Molecular recognition of an acyl-CoA thioesterase by a minibinder

This site on the acyl-CoA thioesterase of Nakamurella alba posed a mixed chemical problem: an exposed strand edge offered backbone hydrogen bonds, while polar, charged and nonpolar side chains lay close together around it. All structures and binding outcomes described here were computed predictions, not experimental measurements.

Target sequence: MTRPEPPVLAQFPVRQLHRTRWADNDSYGHLNNTVHNQLFDTAVNTWLLETCGAELRAADSIGIVAETSVHFLAEAAYPADVTVAVGVEHRGRSSVVYRVAIFTGAGTPDEIACSVGRFVHVYVDRDTRRPVPMPAAVAAAADGIRLA

Starting binder, 68 residues: GEAALSRFIDYLIHLYRKENPGVWVTVTHRFLNFDDLDDDFDVDDDVGSVTVEIYNDDGELLEEFEFR

Predicted complex (target, then binder):
Amino acid sequence: MTRPEPPVLAQFPVRQLHRTRWADNDSYGHLNNTVHNQLFDTAVNTWLLETCGAELRAADSIGIVAETSVHFLAEAAYPADVTVAVGVEHRGRSSVVYRVAIFTGAGTPDEIACSVGRFVHVYVDRDTRRPVPMPAAVAAAADGIRLA
Amino acid sequence: GEAALSRFIDYLIHLYRKENPGVWVTVTHRFLNFDDLDDDFDVDDDVGSVTVEIYNDDGELLEEFEFR
């Protein structure tokens, strides 16, 4: 496995500022590993709701998390704010592979990529749980934030 | 449970980063068993696994843990 190249914040079309909380820190004084996934989940879903929420609410399908994979590169900790970055690495018929990353010090000389990963949604029928094509609005939204 | 696994993963990240310059830790959560991301697939039983992989700077796998 080749070491992941550190991401560059400017490469991501979606960027959200998130505050950290005292309770986010683990016993070692850094964000608990699961907090990274919680932030990715929030960032992706916030973007989806803002972009195509009406279509999502009307759809017979739902996007569910199939897989996440996170590379832990540097420590982040309360009380620093973090920037959560999102782009689309790949869009299939039923799936979206988001590339996600967390940065501290965004927009300053001290900007550091703390984690980078993949966050996979699969669209399924609400009742049967079988894969179905994602709503057209979701496909269009995902295409609009594809990484270069 | 989940809290214990989370603390164990935090411990692994702390331990390896502190003692082994150049190593990195990858944590993968798989919530669904599926065959292909690009085509239609059957969602089999939810498997629910967590894999922790520790690599050296050369990309060699040093340790792997799987939890179901």

The binder's first strand paired with the target's edge from Ala66 to Phe72, flanked by a helix and a long loop. Each variant carried mutations in the binder and was compared with the parent sequence, the best design up to that point.

1. The first variant changed arginine 17 to phenylalanine, aspartate 40 to threonine and glycine 59 to aspartate. Arg17, on the helix, had bonded to the target's Phe72 backbone and Glu75; Gly59 had bonded to target Met1, and Asp40 had no steady partner. The modelled interface was about as good as before. Phe17 lay against target Phe72, Leu73 and Glu75, perhaps replacing polar bonds with packing.

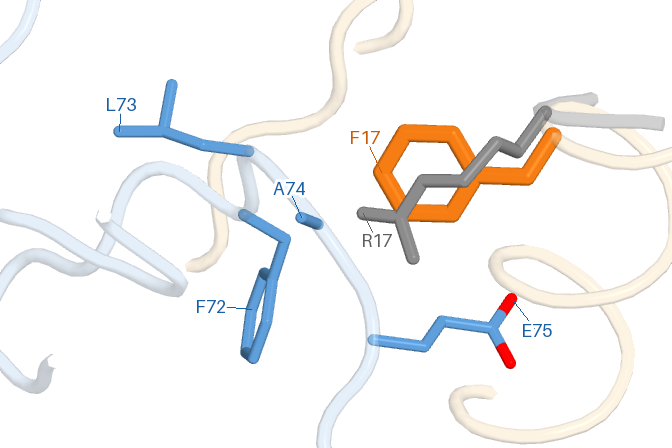
Arginine 17 to phenylalanine near target Phe72 and Glu75, with the old side chain gray, the new orange and target residues blue. Only one of the repeated predictions is pictured each time, with dashes for its possible hydrogen bonds; the text goes by what most predictions agree on, which may be fewer bonds.

2. Next came tyrosine 11 to methionine, threonine 28 to valine and phenylalanine 34 to histidine. The originals had met target Tyr28, Glu67 with Ser69, and Ala66, respectively. The calculation showed no preference. Met11 and Val28 kept their neighbors, though the hydrogen bond to Ser69 disappeared, and His34 found no lasting contact.

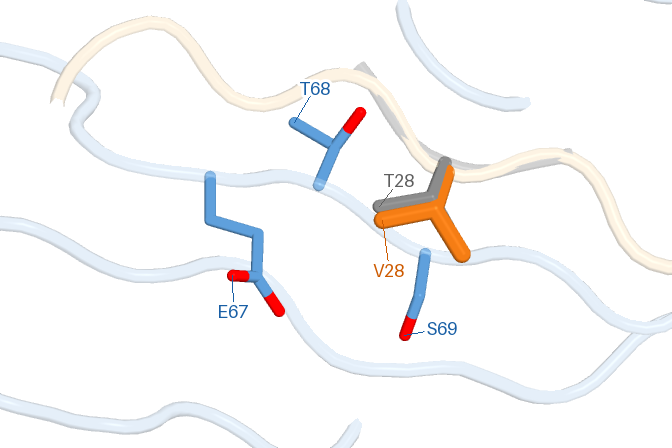
Threonine 28 to valine beside target Glu67 and Ser69.

3. Mutating arginine 17 to methionine alone replaced the side chain that had bonded to target Glu75 and the Phe72 backbone. The modelled interface improved, and this variant became the parent sequence. Met17 rested on target Phe72 and Leu73. A flexible nonpolar chain probably suited that patch better than a charge that was costly to strip of water.

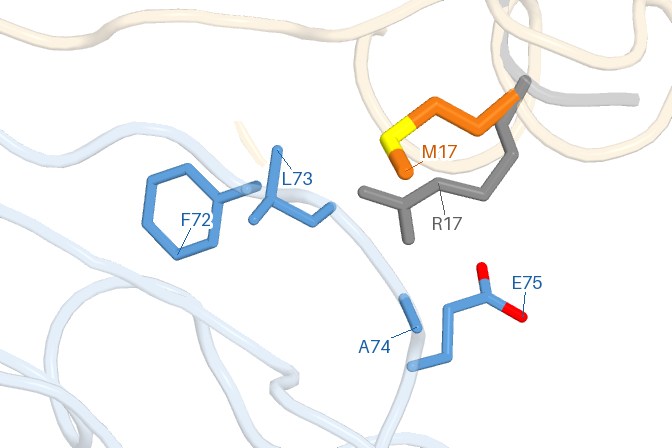
Arginine 17 to methionine near target Phe72, Leu73 and Glu75.

4. The mutation of phenylalanine 41 to leucine replaced a loop ring lying on target Val122 and Pro131. Predicted binding was essentially unchanged. Leu41 retained only Val122, suggesting that the ring was dispensable.

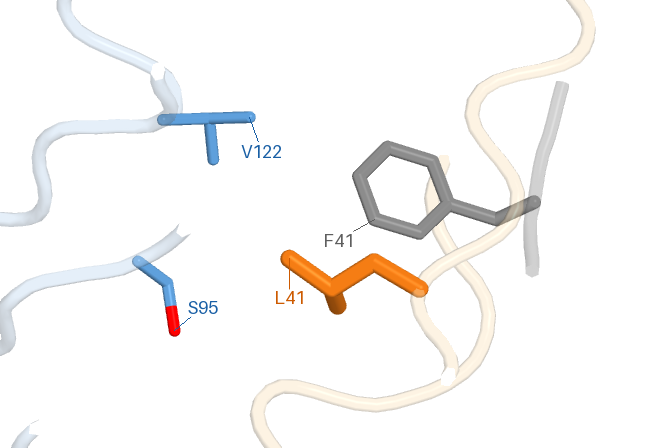
Phenylalanine 41 to leucine near target Val122, with the old binder superimposed on the new pose.

5. Leucine 32 to glutamine and tyrosine 55 to arginine accompanied phenylalanine 41 to leucine. Leu32 had covered target Ile64 and Ala66, and Tyr55 had touched Met1. The variant was neither favored nor disfavored by the calculation. Gln32 preserved the backbone bond to Ala66, which needs no particular side chain, and Arg55 still reached Met1, while Leu41 only grazed the target.

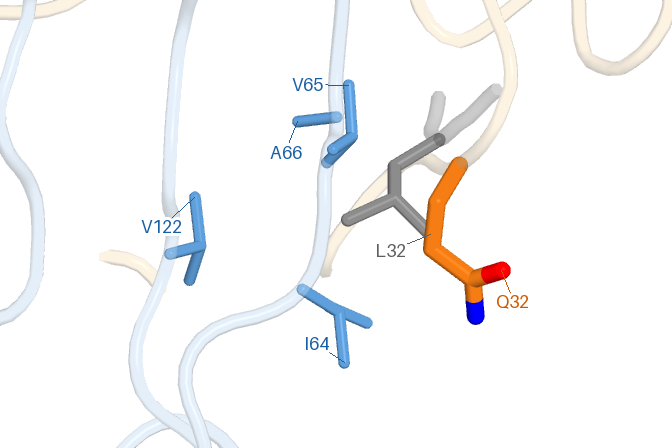
Leucine 32 to glutamine beside target Ile64 and Ala66.

6. Changing tyrosine 55 to phenylalanine took the hydroxyl from a ring touching target Met1. The modelled interface held steady. Phe55 made the same contact, so the hydroxyl apparently contributed little.

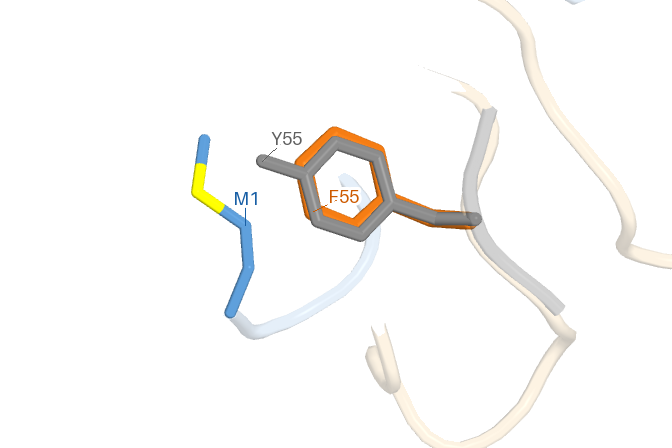
Tyrosine 55 to phenylalanine beside target Met1.

7. This variant combined threonine 28 to isoleucine, leucine 32 to methionine and phenylalanine 41 to lysine, at residues facing target Ser69, Ala66 and Val122, respectively. By the model, it was about as likely to bind as its parent. Ile28 touched only target Glu67, Met32 kept its packing without the backbone bond, and Lys41 merely brushed Pro131. These positions seemed forgiving.

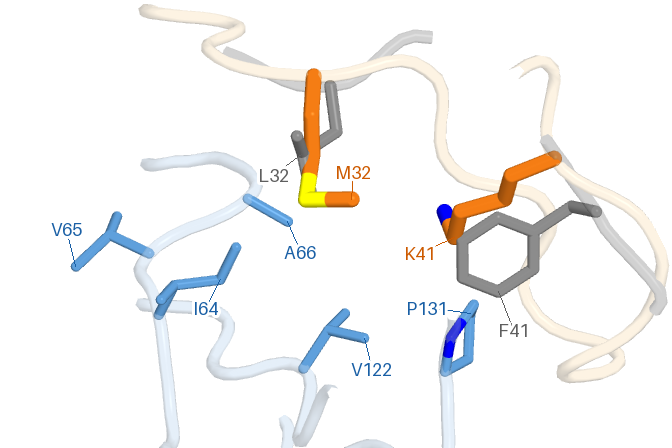
Leucine 32 to methionine and phenylalanine 41 to lysine near target Ile64, Ala66, Val122 and Pro131.

8. Aspartate 10 to leucine was joined by methionine 17 to phenylalanine and glycine 59 to valine. Asp10 had hydrogen-bonded to target Asn32 and Asn33, close to the like charge of Asp26; Met17 had covered Phe72 and Leu73, and Gly59 had bonded to Met1. The modelled interface deteriorated sharply. Phe17 and Val59 both found packing partners, but Leu10 could not bond to the asparagines, and the binder's Ser6 and Ile9 lost hold of them too. That collapse was the likeliest cause, although no mutation was isolated.

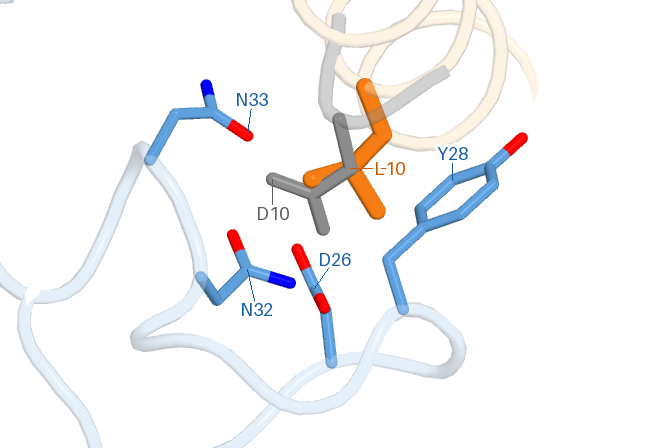
Aspartate 10 to leucine among target Asp26, Tyr28, Asn32 and Asn33.

9. The single mutation isoleucine 9 to glutamate altered a helix residue packed against target Asn33. The calculation strongly disfavored it. Glu9 gained a hydrogen bond to Asn33, but this probably could not repay the loss of nonpolar packing and the cost of partly burying a charge.

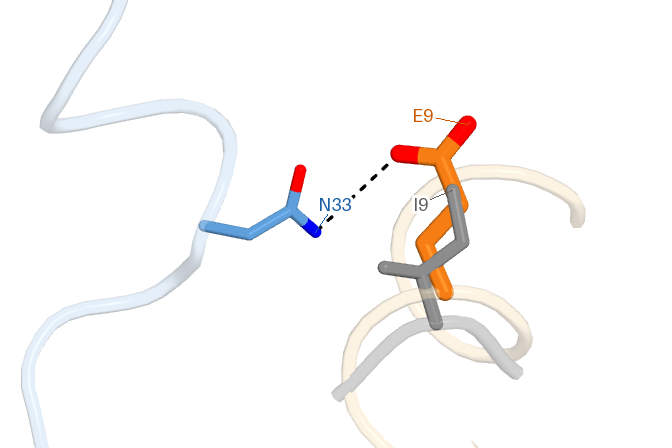
Isoleucine 9 to glutamate beside target Asn33.

10. Aspartate 10 to proline came with phenylalanine 31 to glutamine and leucine 32 to isoleucine. Asp10 had engaged the target's asparagine pair, and the other two had bonded to its Ala66 backbone. The variant was less likely to bind, by the model. Both Ala66 bonds survived, although Gln31 no longer covered target Val65. Pro10 touched only target Tyr28, and the binder's Ser6 again lost its bonds. Proline, which lacks a polar side chain and strains helices, was a plausible but unproven culprit.

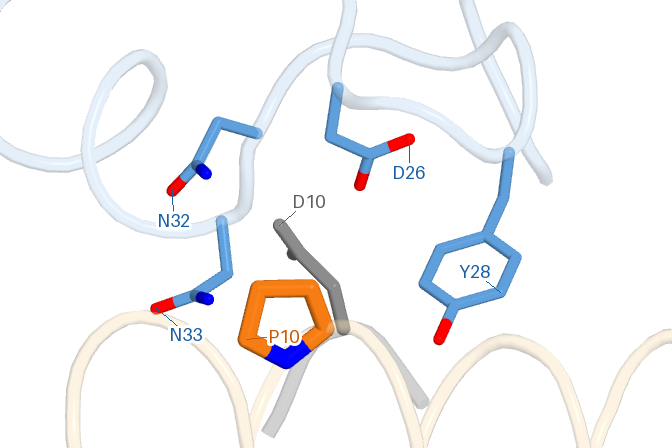
Aspartate 10 to proline near target Tyr28, Asn32 and Asn33.

11. With phenylalanine 41 to glutamine, an amide replaced the ring on target Val122 and Pro131. The calculation rated the two about equally. Gln41 scarcely reached the target, while the binder's Asp42 gained a possibly compensating salt bridge to target Arg130.

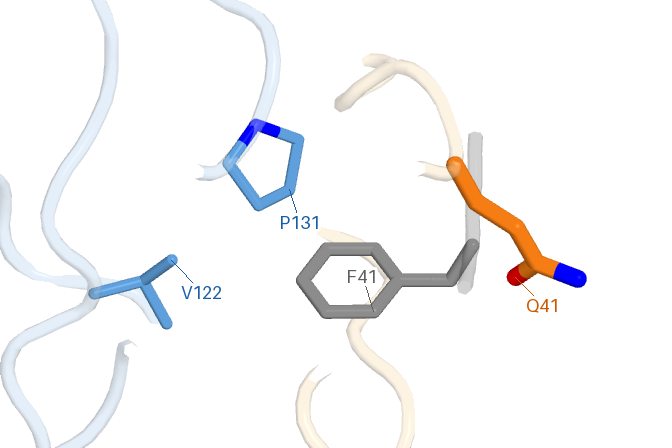
Phenylalanine 41 to glutamine near target Val122 and Pro131.

12. Aspartate 10 to asparagine was combined with valine 43 to threonine and aspartate 44 to leucine. Asp10 had bonded to the target's asparagines beside Asp26, whereas the two loop residues had made little or no contact. The calculation favored this variant, which became the parent sequence. Asn10 kept the hydrogen bonds without the like charge, Leu44 settled on target Val122 and Pro131, and Thr43 skimmed Pro131. Relieved repulsion, added packing or both could have explained the gain.

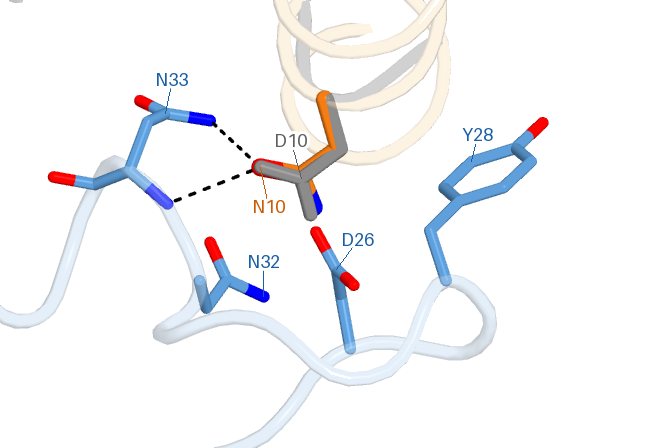
Aspartate 10 to asparagine among target Asp26, Tyr28, Asn32 and Asn33.

13. Tyrosine 11 to arginine exchanged a ring resting on target Tyr28 for a cation. Predicted binding stayed level. Arg11 leaned on the same residue, as methionine had, suggesting that several long side chains could serve.

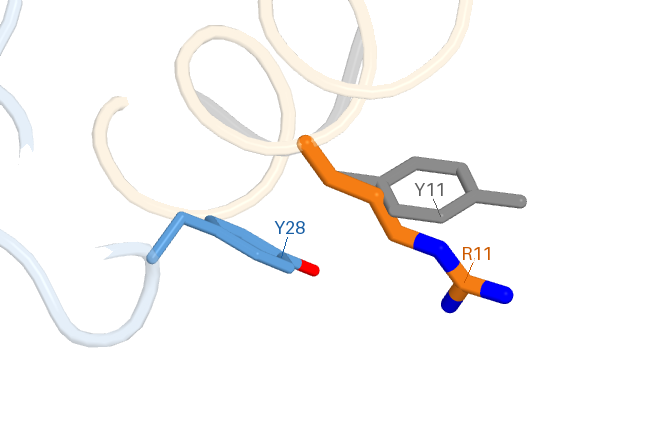
Tyrosine 11 to arginine beside target Tyr28.

14. Threonine 28 to valine, now alone, removed the hydroxyl bonded to target Ser69. The modelled interface neither improved nor deteriorated. The similarly shaped valine still touched Glu67 and Ser69, so the bond seemed expendable.

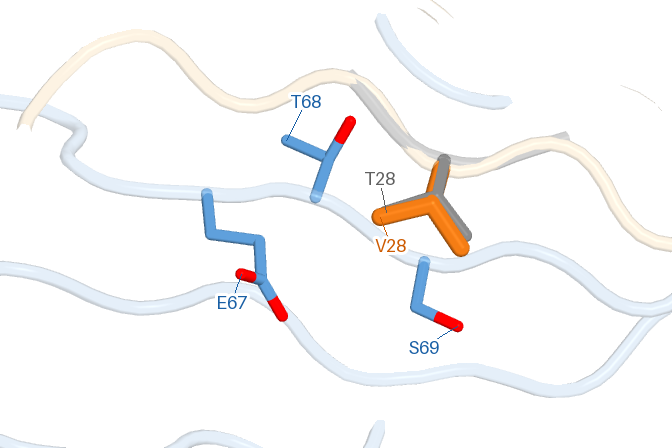
Threonine 28 to valine against target Glu67 and Ser69.

15. Tyrosine 11 to phenylalanine, arginine 30 to glutamine and leucine 37 to glycine affected residues that had touched target Tyr28, Glu67 and His90, respectively. The model saw little difference. Phe11 kept its contact, Gln30 touched Glu67 without the former salt bridge, and Gly37 had no steady partner. New salt bridges from the binder's loop to target Arg118 and Arg129 may have offset the losses.

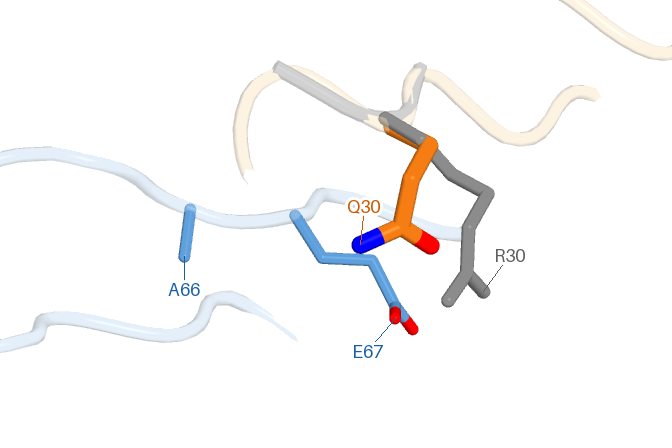
Arginine 30 to glutamine beside target Glu67.

16. Aspartate 39 to glutamine neutralized a loop residue that had only grazed target Arg93. The variant was no more or less likely to bind, by the model. Gln39 made no lasting contact, as expected at a peripheral position.

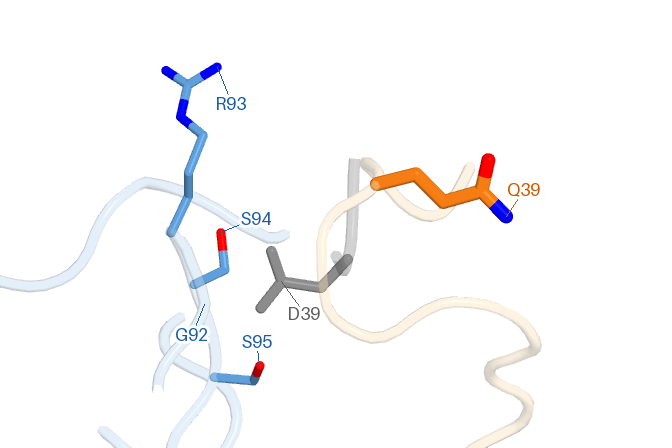
Aspartate 39 to glutamine near target Arg93.

17. Threonine 26 to phenylalanine, leucine 32 to tryptophan and aspartate 42 to valine were made together. Thr26 had hydrogen-bonded to target His71, Leu32 had covered Ile64 and Ala66, and the Asp42 backbone had bonded to Arg130. The modelled interface deteriorated. Phe26 spread over target Ser69 to His71, Trp32 kept leucine's contacts, and Val42 touched Pro131. The bonds to His71, Arg130 and Ser69 vanished. Those losses or crowding by the rings may have mattered, but no single mutation could be blamed.

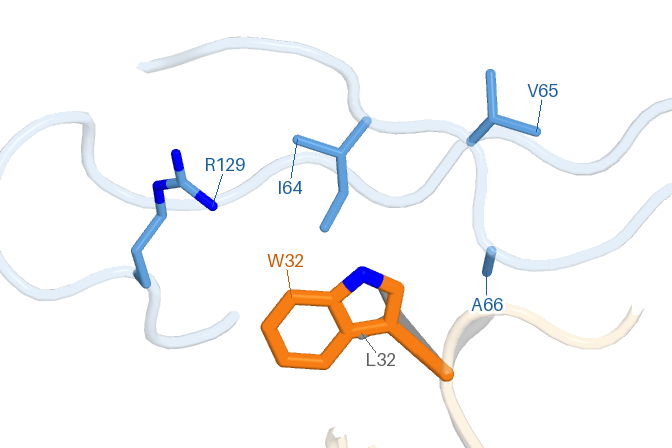
Leucine 32 to tryptophan beside target Ile64 and Ala66.

The best design was variant 12, which carried Met17, Asn10, Thr43 and Leu44. Its interface was predicted with confidence and was favored over the starting one.

Final sequence: GEAALSRFINYLIHLYMKENPGVWVTVTHRFLNFDDLDDDFDTLDDVGSVTVEIYNDDGELLEEFEFR

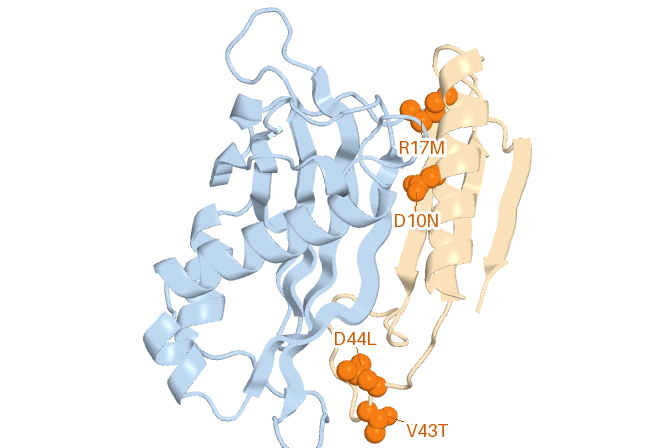
The final complex, with the target pale blue, the binder pale orange and side chains differing from the start as orange spheres.

Overall, the predictions favored a binder whose residues 25 to 32 paired with the target's strand edge and whose helix gripped target Asn32 and Asn33 through Ser6, nonpolar Ile9 and a hydrogen-bonding residue at position 10. They preferred methionine to arginine at position 17, against target Phe72 and Leu73. Neutral Asn10 beside target Asp26 and nonpolar Leu44 on Val122 and Pro131 were favored, though only tested together with Thr43. Binder positions 11, 28, 39, 41 and 55 tolerated substitution. The clearest thing to avoid was glutamate at position 9, followed, less certainly, by leucine or proline at 10 and by the combination of large rings at 26 and 32 with valine at 42.